Recognition of a Flavobacterium DMP19 protein by a helical minibinder

The target was a Flavobacterium protein annotated as containing the C-terminal domain of the DNA mimic DMP19.

Target sequence: MNFIEKTLNNLCDMTADDVVQSMAKIYNEPIDRNKLLEYPQFIRDIIFLIDFDTEMNMQGDVLQNSIKEHVPNIITALGNIEANNESKILQEIYKRFQQNPDDEMIDKLYAKMYLYTDFDIWLLLDIYVEKQMKEYILKSNNENK

Its binding site was mostly helical, with acidic residues (D17, D53, E55, D107, D126) set among nonpolar and aromatic ones (Y27, M58, Y110, W122) and loops at G60 and Y116. The binder was a 63-residue, three-helix protein.

Starting binder: GRREQVRAVQRLAEEFIEKDGRTEEEARYAAFEARMERLRTGATGVPFADYLREFLARYLAEH

Modelled complex:
Amino acid sequence: MNFIEKTLNNLCDMTADDVVQSMAKIYNEPIDRNKLLEYPQFIRDIIFLIDFDTEMNMQGDVLQNSIKEHVPNIITALGNIEANNESKILQEIYKRFQQNPDDEMIDKLYAKMYLYTDFDIWLLLDIYVEKQMKEYILKSNNENK
Amino acid sequence: GRREQVRAVQRLAEEFIEKDGRTEEEARYAAFEARMERLRTGATGVPFADYLREFLARYLAEH
């Protein structure tokens, strides 16, 4: 049983922050990002937002390595947590990159998303995950009745 | 600004991998943990690269 399955089996004893923290194990127990389709959407959203945060802090963009093929999933995750401005900015970055990787506006657009502002991605994610895990638990309980 | 902070983080990651014998995956994990600790402890007034330097020193001593 992998770390995702263990987390899903233990949700009743976990906070949203516990669930988010447990998904960082993706770096210790790698799972092909394309295989995440087998899991609930909120699990995928957590992992792609961890990828987003990590690459932005370490590389300054999400376009330099294999993560770039998952940028549409990051955009979706940002929208799902209601980080709509960040989602729109990343959509524009991705569009410009596909047209011209050397587009000078890309760096300026990234600076608007820089994580030193008032934007708190983790607060938004925790709120989203709390709702999603409660709904998941309720569905699981109803299916067992 | 932004570019200077990113380059500082990249240098720390490169040293962690090349000098301390760690992997890119472990560097990503450590950076995530450092970022979450910085937020939880309210140390967001400290630039992330400076925080990460101190965090990695503790991380290496413990692991």

All structures and binding changes described here were computed from predicted interfaces, not measured. Each candidate carried mutations in the binder and was compared with the baseline, the best design up to that point.

1. R28E replaced a helix 2 arginine that lay against target Y27, T54 and M58 and formed a salt bridge with E55. The result was a large predicted loss. No reliable complex was modelled, plausibly because the mutation turned attraction to E55 into repulsion.

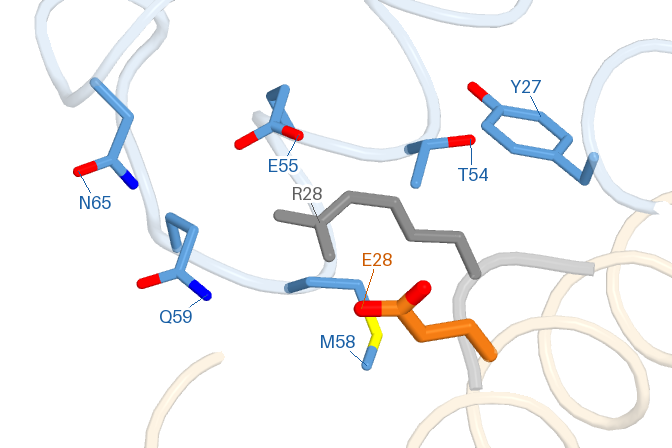
R28E is shown near target Y27, T54, E55 and M58, with the old side chain gray, the new one orange and target residues blue. Throughout, dashed lines are the polar contacts of just the one model drawn; the discussion ignores those that don't recur across predictions.

2. A27E changed a helix 2 alanine that only grazed target M58. It was strongly disfavored by the calculation, and the binder's placement became uncertain. A larger, charged side chain may have fitted poorly beside the nonpolar methionine.

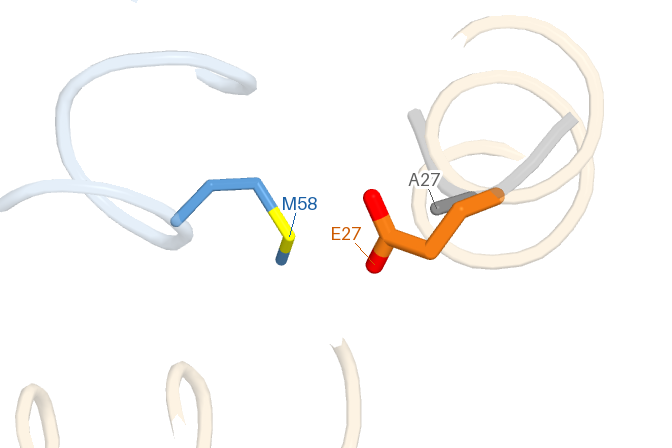
A27E is shown beside target M58.

3. E25S shortened a helix 2 glutamate at the fringe of target Y27. This was predicted to boost binding and became the baseline. The serine remained peripheral, while binder Y29 picked up target N28. The contacts explained little, though shedding negative charge near an acidic surface may have helped.

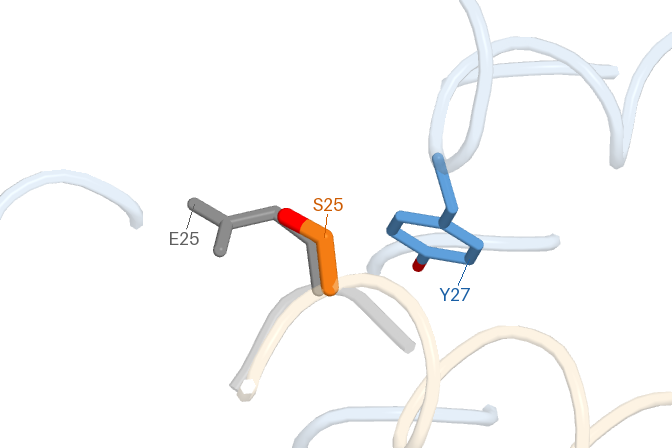
E25S is shown beside target Y27.

4. V6I enlarged a helix 1 valine resting on target Q59 and G60. Predicted binding was essentially unchanged, so the baseline stood. Isoleucine also reached target N57, suggesting room for the extra carbon but no reward for it.

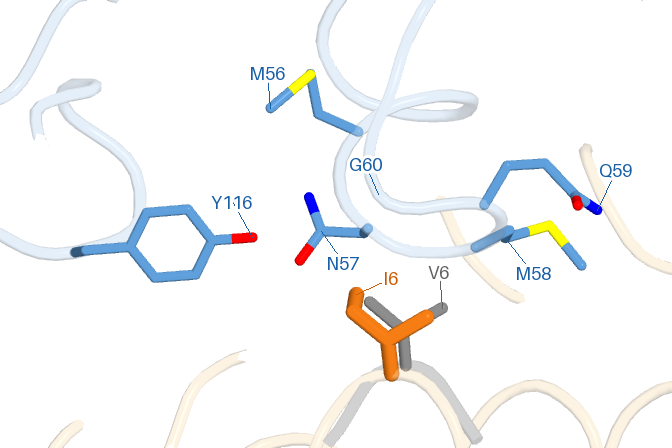
V6I is shown with target N57, Q59 and G60.

5. A31I altered a helix 2 alanine in contact with target M58. The mutation was predicted to stabilize the complex and was carried forward. Isoleucine probably covered the methionine more fully. Nearby, binder V9 moved from M58 to N57, and binder Q10 traded its hydrogen bond to Q59 for contact with M58.

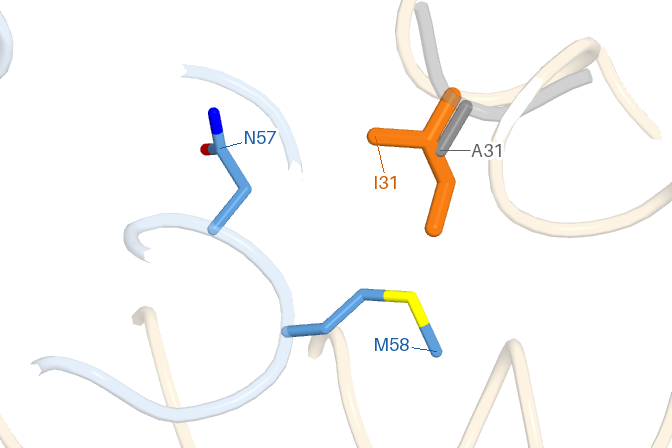
A31I is shown with target N57 and M58.

6. R40K exchanged a helix 2 arginine that paired with target D17 and touched Q21. The predicted effect was neutral, and arginine was retained. Lysine lost Q21 but preserved the salt bridge, apparently the more useful interaction.

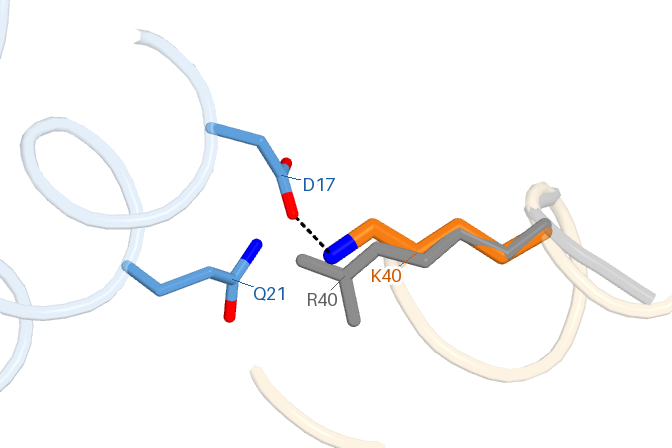
R40K is shown with target D17 and Q21.

7. R2K/R3M/S25E restored the glutamate near target Y27 and replaced two helix 1 arginines, both paired with target D107. Binder R2 also hydrogen-bonded to the G60 backbone and lay against Y110, A111 and Y116. The candidate was predicted to diminish binding sharply. K2 held only Y116, M3 had no lasting partner, and E25 leaned on Y27. Binder V6 left Q59 and G60 for Y116, suggesting that helix 1 had slipped without its D107 pairing, although no single mutation could be blamed.

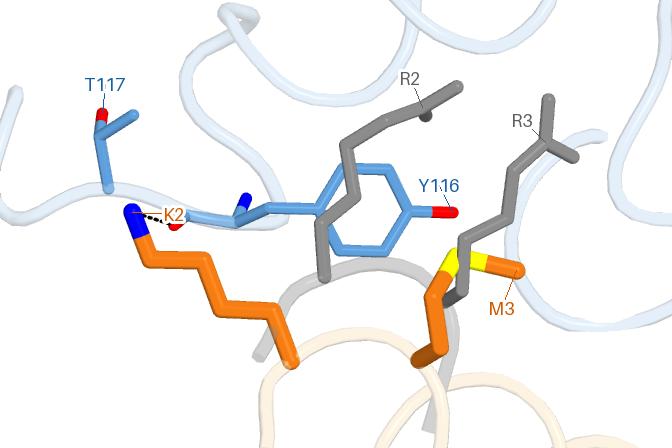
R2K and R3M are shown near target Y116 and T117, with the old binder laid onto the new pose.

8. R2K/S25N/F48Q combined the same lysine with changes to residues that skirted target Y27 and, from helix 3, N57. A predicted loss followed. N25 touched Y27 and Q48 made no stable contact. K2 turned to target Y116, T117 and D118, while binder R3 lost D107. The new salt bridge to D118 apparently did not compensate for the combined changes.

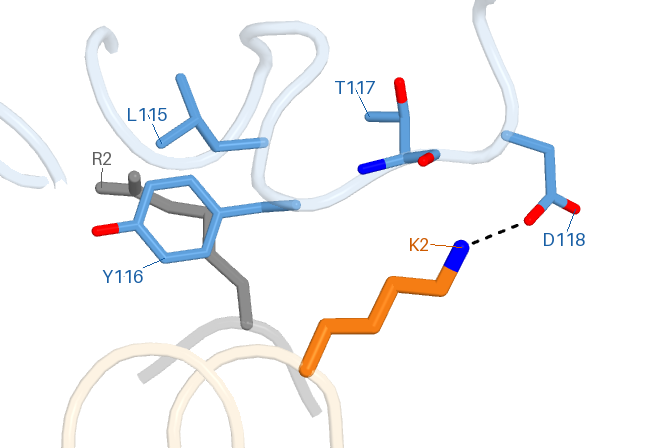
R2K is shown near target Y116, T117 and D118, with the old binder superimposed on the new pose.

9. R2Y/Q10H/F48Y replaced the arginine at target D107, a glutamine that touched M58 and hydrogen-bonded to its backbone, and the phenylalanine near N57. The predicted effect was strongly negative. Y2 kept the G60 hydrogen bond and the surrounding packing but could form no salt bridge. H10 kept its hydrogen bond without the packing, and Y48 stayed marginal. The missing charge was a likely cause, though not isolated here.

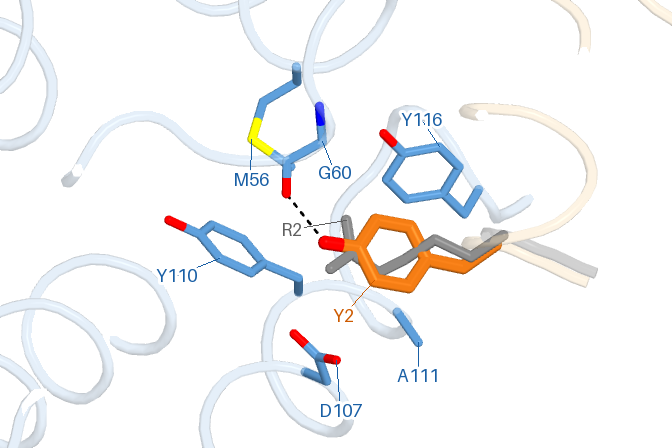
R2Y is shown among target G60, D107, Y110, A111 and Y116.

10. R2K/Q10E/E24A again changed the binder's partners for target D107 and the M58 backbone, along with a glutamate at the edge of M58. The calculation heavily disfavored it. K2 once more went to Y116 and D118, binder V6 left Q59 and G60, and A24 remained peripheral. E10 lost the backbone hydrogen bond, perhaps because a carboxylate cannot donate one.

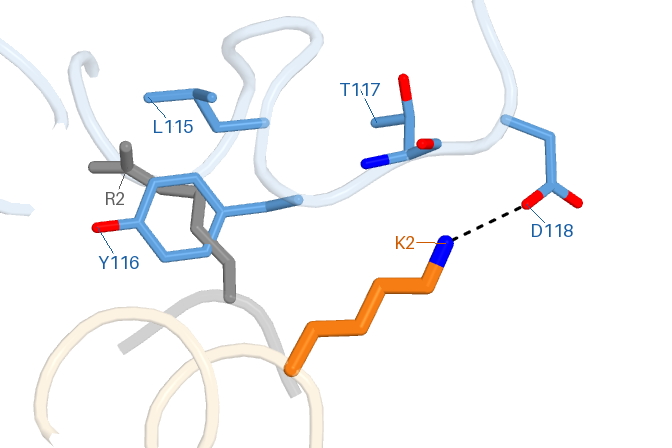
R2K is shown with target Y116 and D118, the old binder overlaid on the new pose.

11. R2N/Q10Y/R28I replaced the residues bonded to target D107, the M58 backbone and E55. It was predicted to destabilize the complex severely. No dependable pose emerged, probably reflecting the removal of salt bridges from both helices, though the mutations' shares could not be separated.

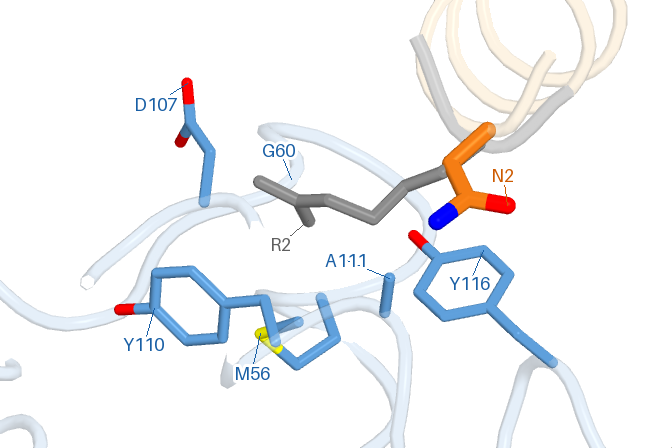
R2N is shown near target G60, D107, Y110 and Y116.

12. R28S put a small, neutral residue in place of the arginine spanning target Y27, M58 and E55. This gave a predicted loss. Serine retained only Y27. The penalty was milder than for R28E on the starting design, consistent with losing an attraction without adding a repulsion.

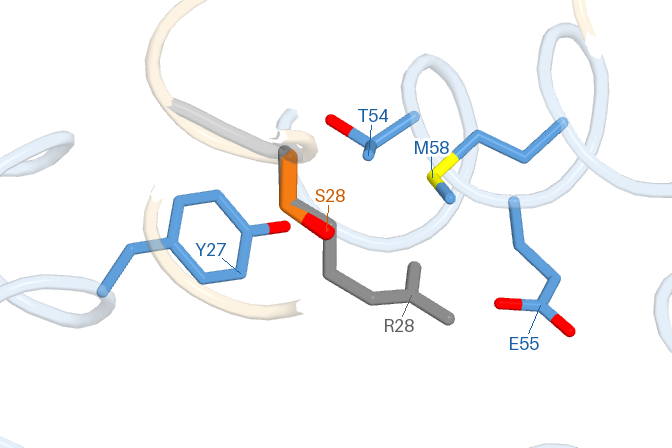
R28S is shown with target Y27, E55 and M58.

13. R2Q changed only the arginine that linked target G60, D107, Y110, A111 and Y116. The predicted loss was large. Glutamine touched just Y116, and a new hydrogen bond from binder R28 to T54 did not make up for it. This candidate isolated position 2. Taken with the lysine, tyrosine and asparagine variants, it suggested that the site needed arginine's combination of reach, charge and hydrogen bonding.

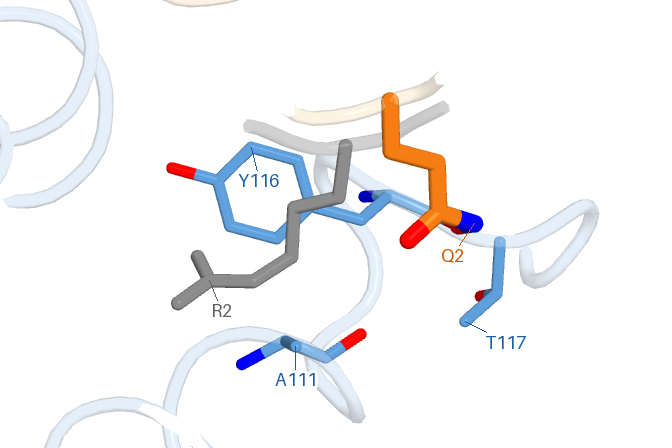
R2Q is shown near target A111, Y116 and T117, with the old binder laid over the new pose.

14. A13L/M36R/L39Y changed a helix 1 alanine bordering target M58, a helix 2 methionine on Q21 and W122, and a leucine on D120 and W122. Together they brought a predicted gain and formed the new baseline. L13 settled against M58. R36 formed salt bridges with D17 and D126 while lying on V20 and W122, and Y39 met W122 and L123 and hydrogen-bonded to D126. Binder F32 and E33 also gained contacts with Q21. The new side chains seemed suited to a nonpolar patch with an acidic rim, but none was tested alone.

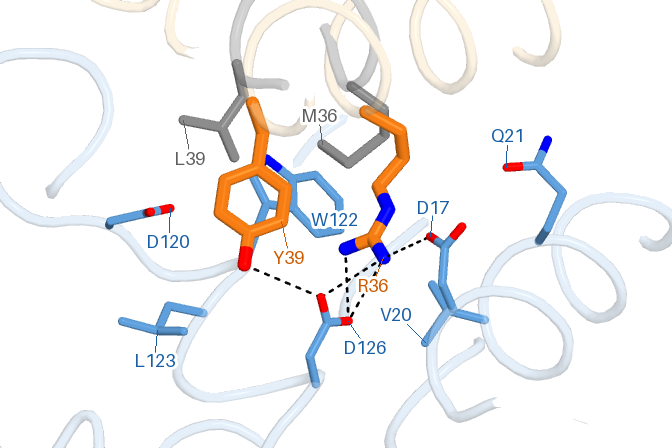
M36R and L39Y are shown with target D17, V20, W122, L123 and D126.

15. R35Q neutralized a helix 2 arginine that paired with target D53 and lay on W122. The calculation showed no clear preference, and the baseline remained. Glutamine kept the packing and hydrogen-bonded to D53, so a charge seemed dispensable here.

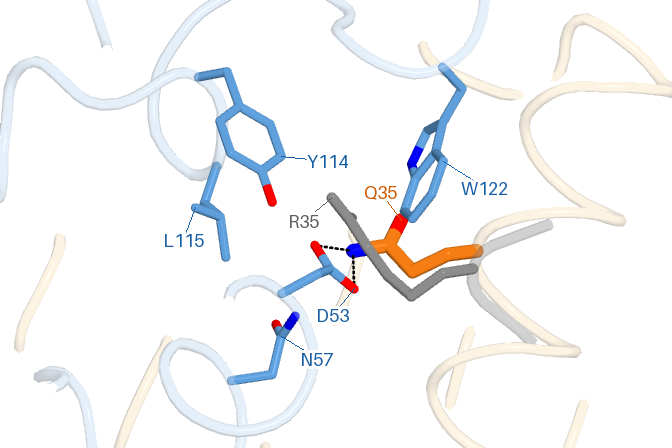
R35Q is shown with target D53 and W122.

16. V9Q/I31M/F32Y altered a valine near target N57, the isoleucine on N57 and M58, and a phenylalanine among V20, Q21, A24, I50 and W122. Predicted binding stayed about level, and the mutations were not adopted. Q9 hydrogen-bonded to the N57 backbone, M31 added T54, and Y32 hydrogen-bonded to Q21 but lost V20. The new hydrogen bonds may only have repaid the cost of taking polar groups out of water.

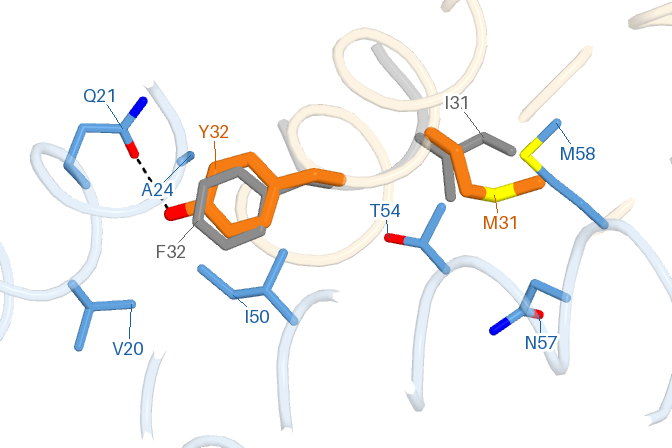
I31M and F32Y are shown with target V20, Q21, A24, I50, T54, N57 and M58.

The best design overall was candidate 14, carrying A13L/E25S/A31I/M36R/L39Y. It had a confidently modelled interface and a large predicted gain over the start.

Final binder: GRREQVRAVQRLLEEFIEKDGRTESEARYAIFEARRERYRTGATGVPFADYLREFLARYLAEH

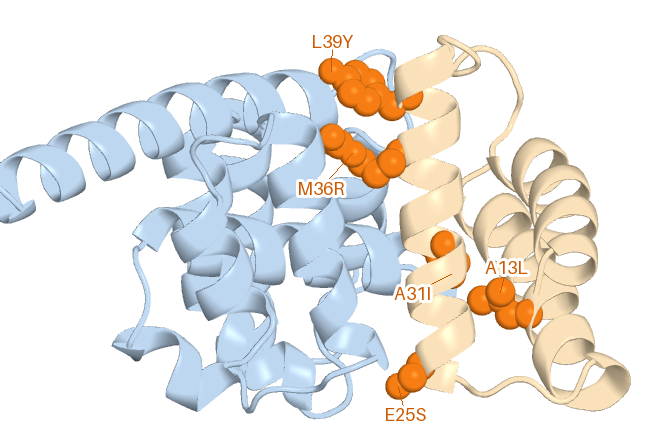
The final complex is shown with the target pale blue, the binder pale orange and the side chains that differ from the start as orange spheres.

The predictions favored a binder that met this target's acidic residues with long basic side chains and covered the nonpolar surface between them. The clearest preferences were for arginine at binder position 2, facing target D107 and G60, and at position 28, facing E55. Lysine served as well as arginine at 40, and glutamine at 35.

Around target M58, the calculation favored a larger nonpolar residue at 31. Leucine at 13 was favored as part of a set with arginine at 36 and tyrosine at 39, which joined the aromatic ring at 32 around target W122 and engaged its acidic neighbors. The changes to avoid, by these predictions, were replacing R2 or R28 and placing glutamate at 25, 27 or 28.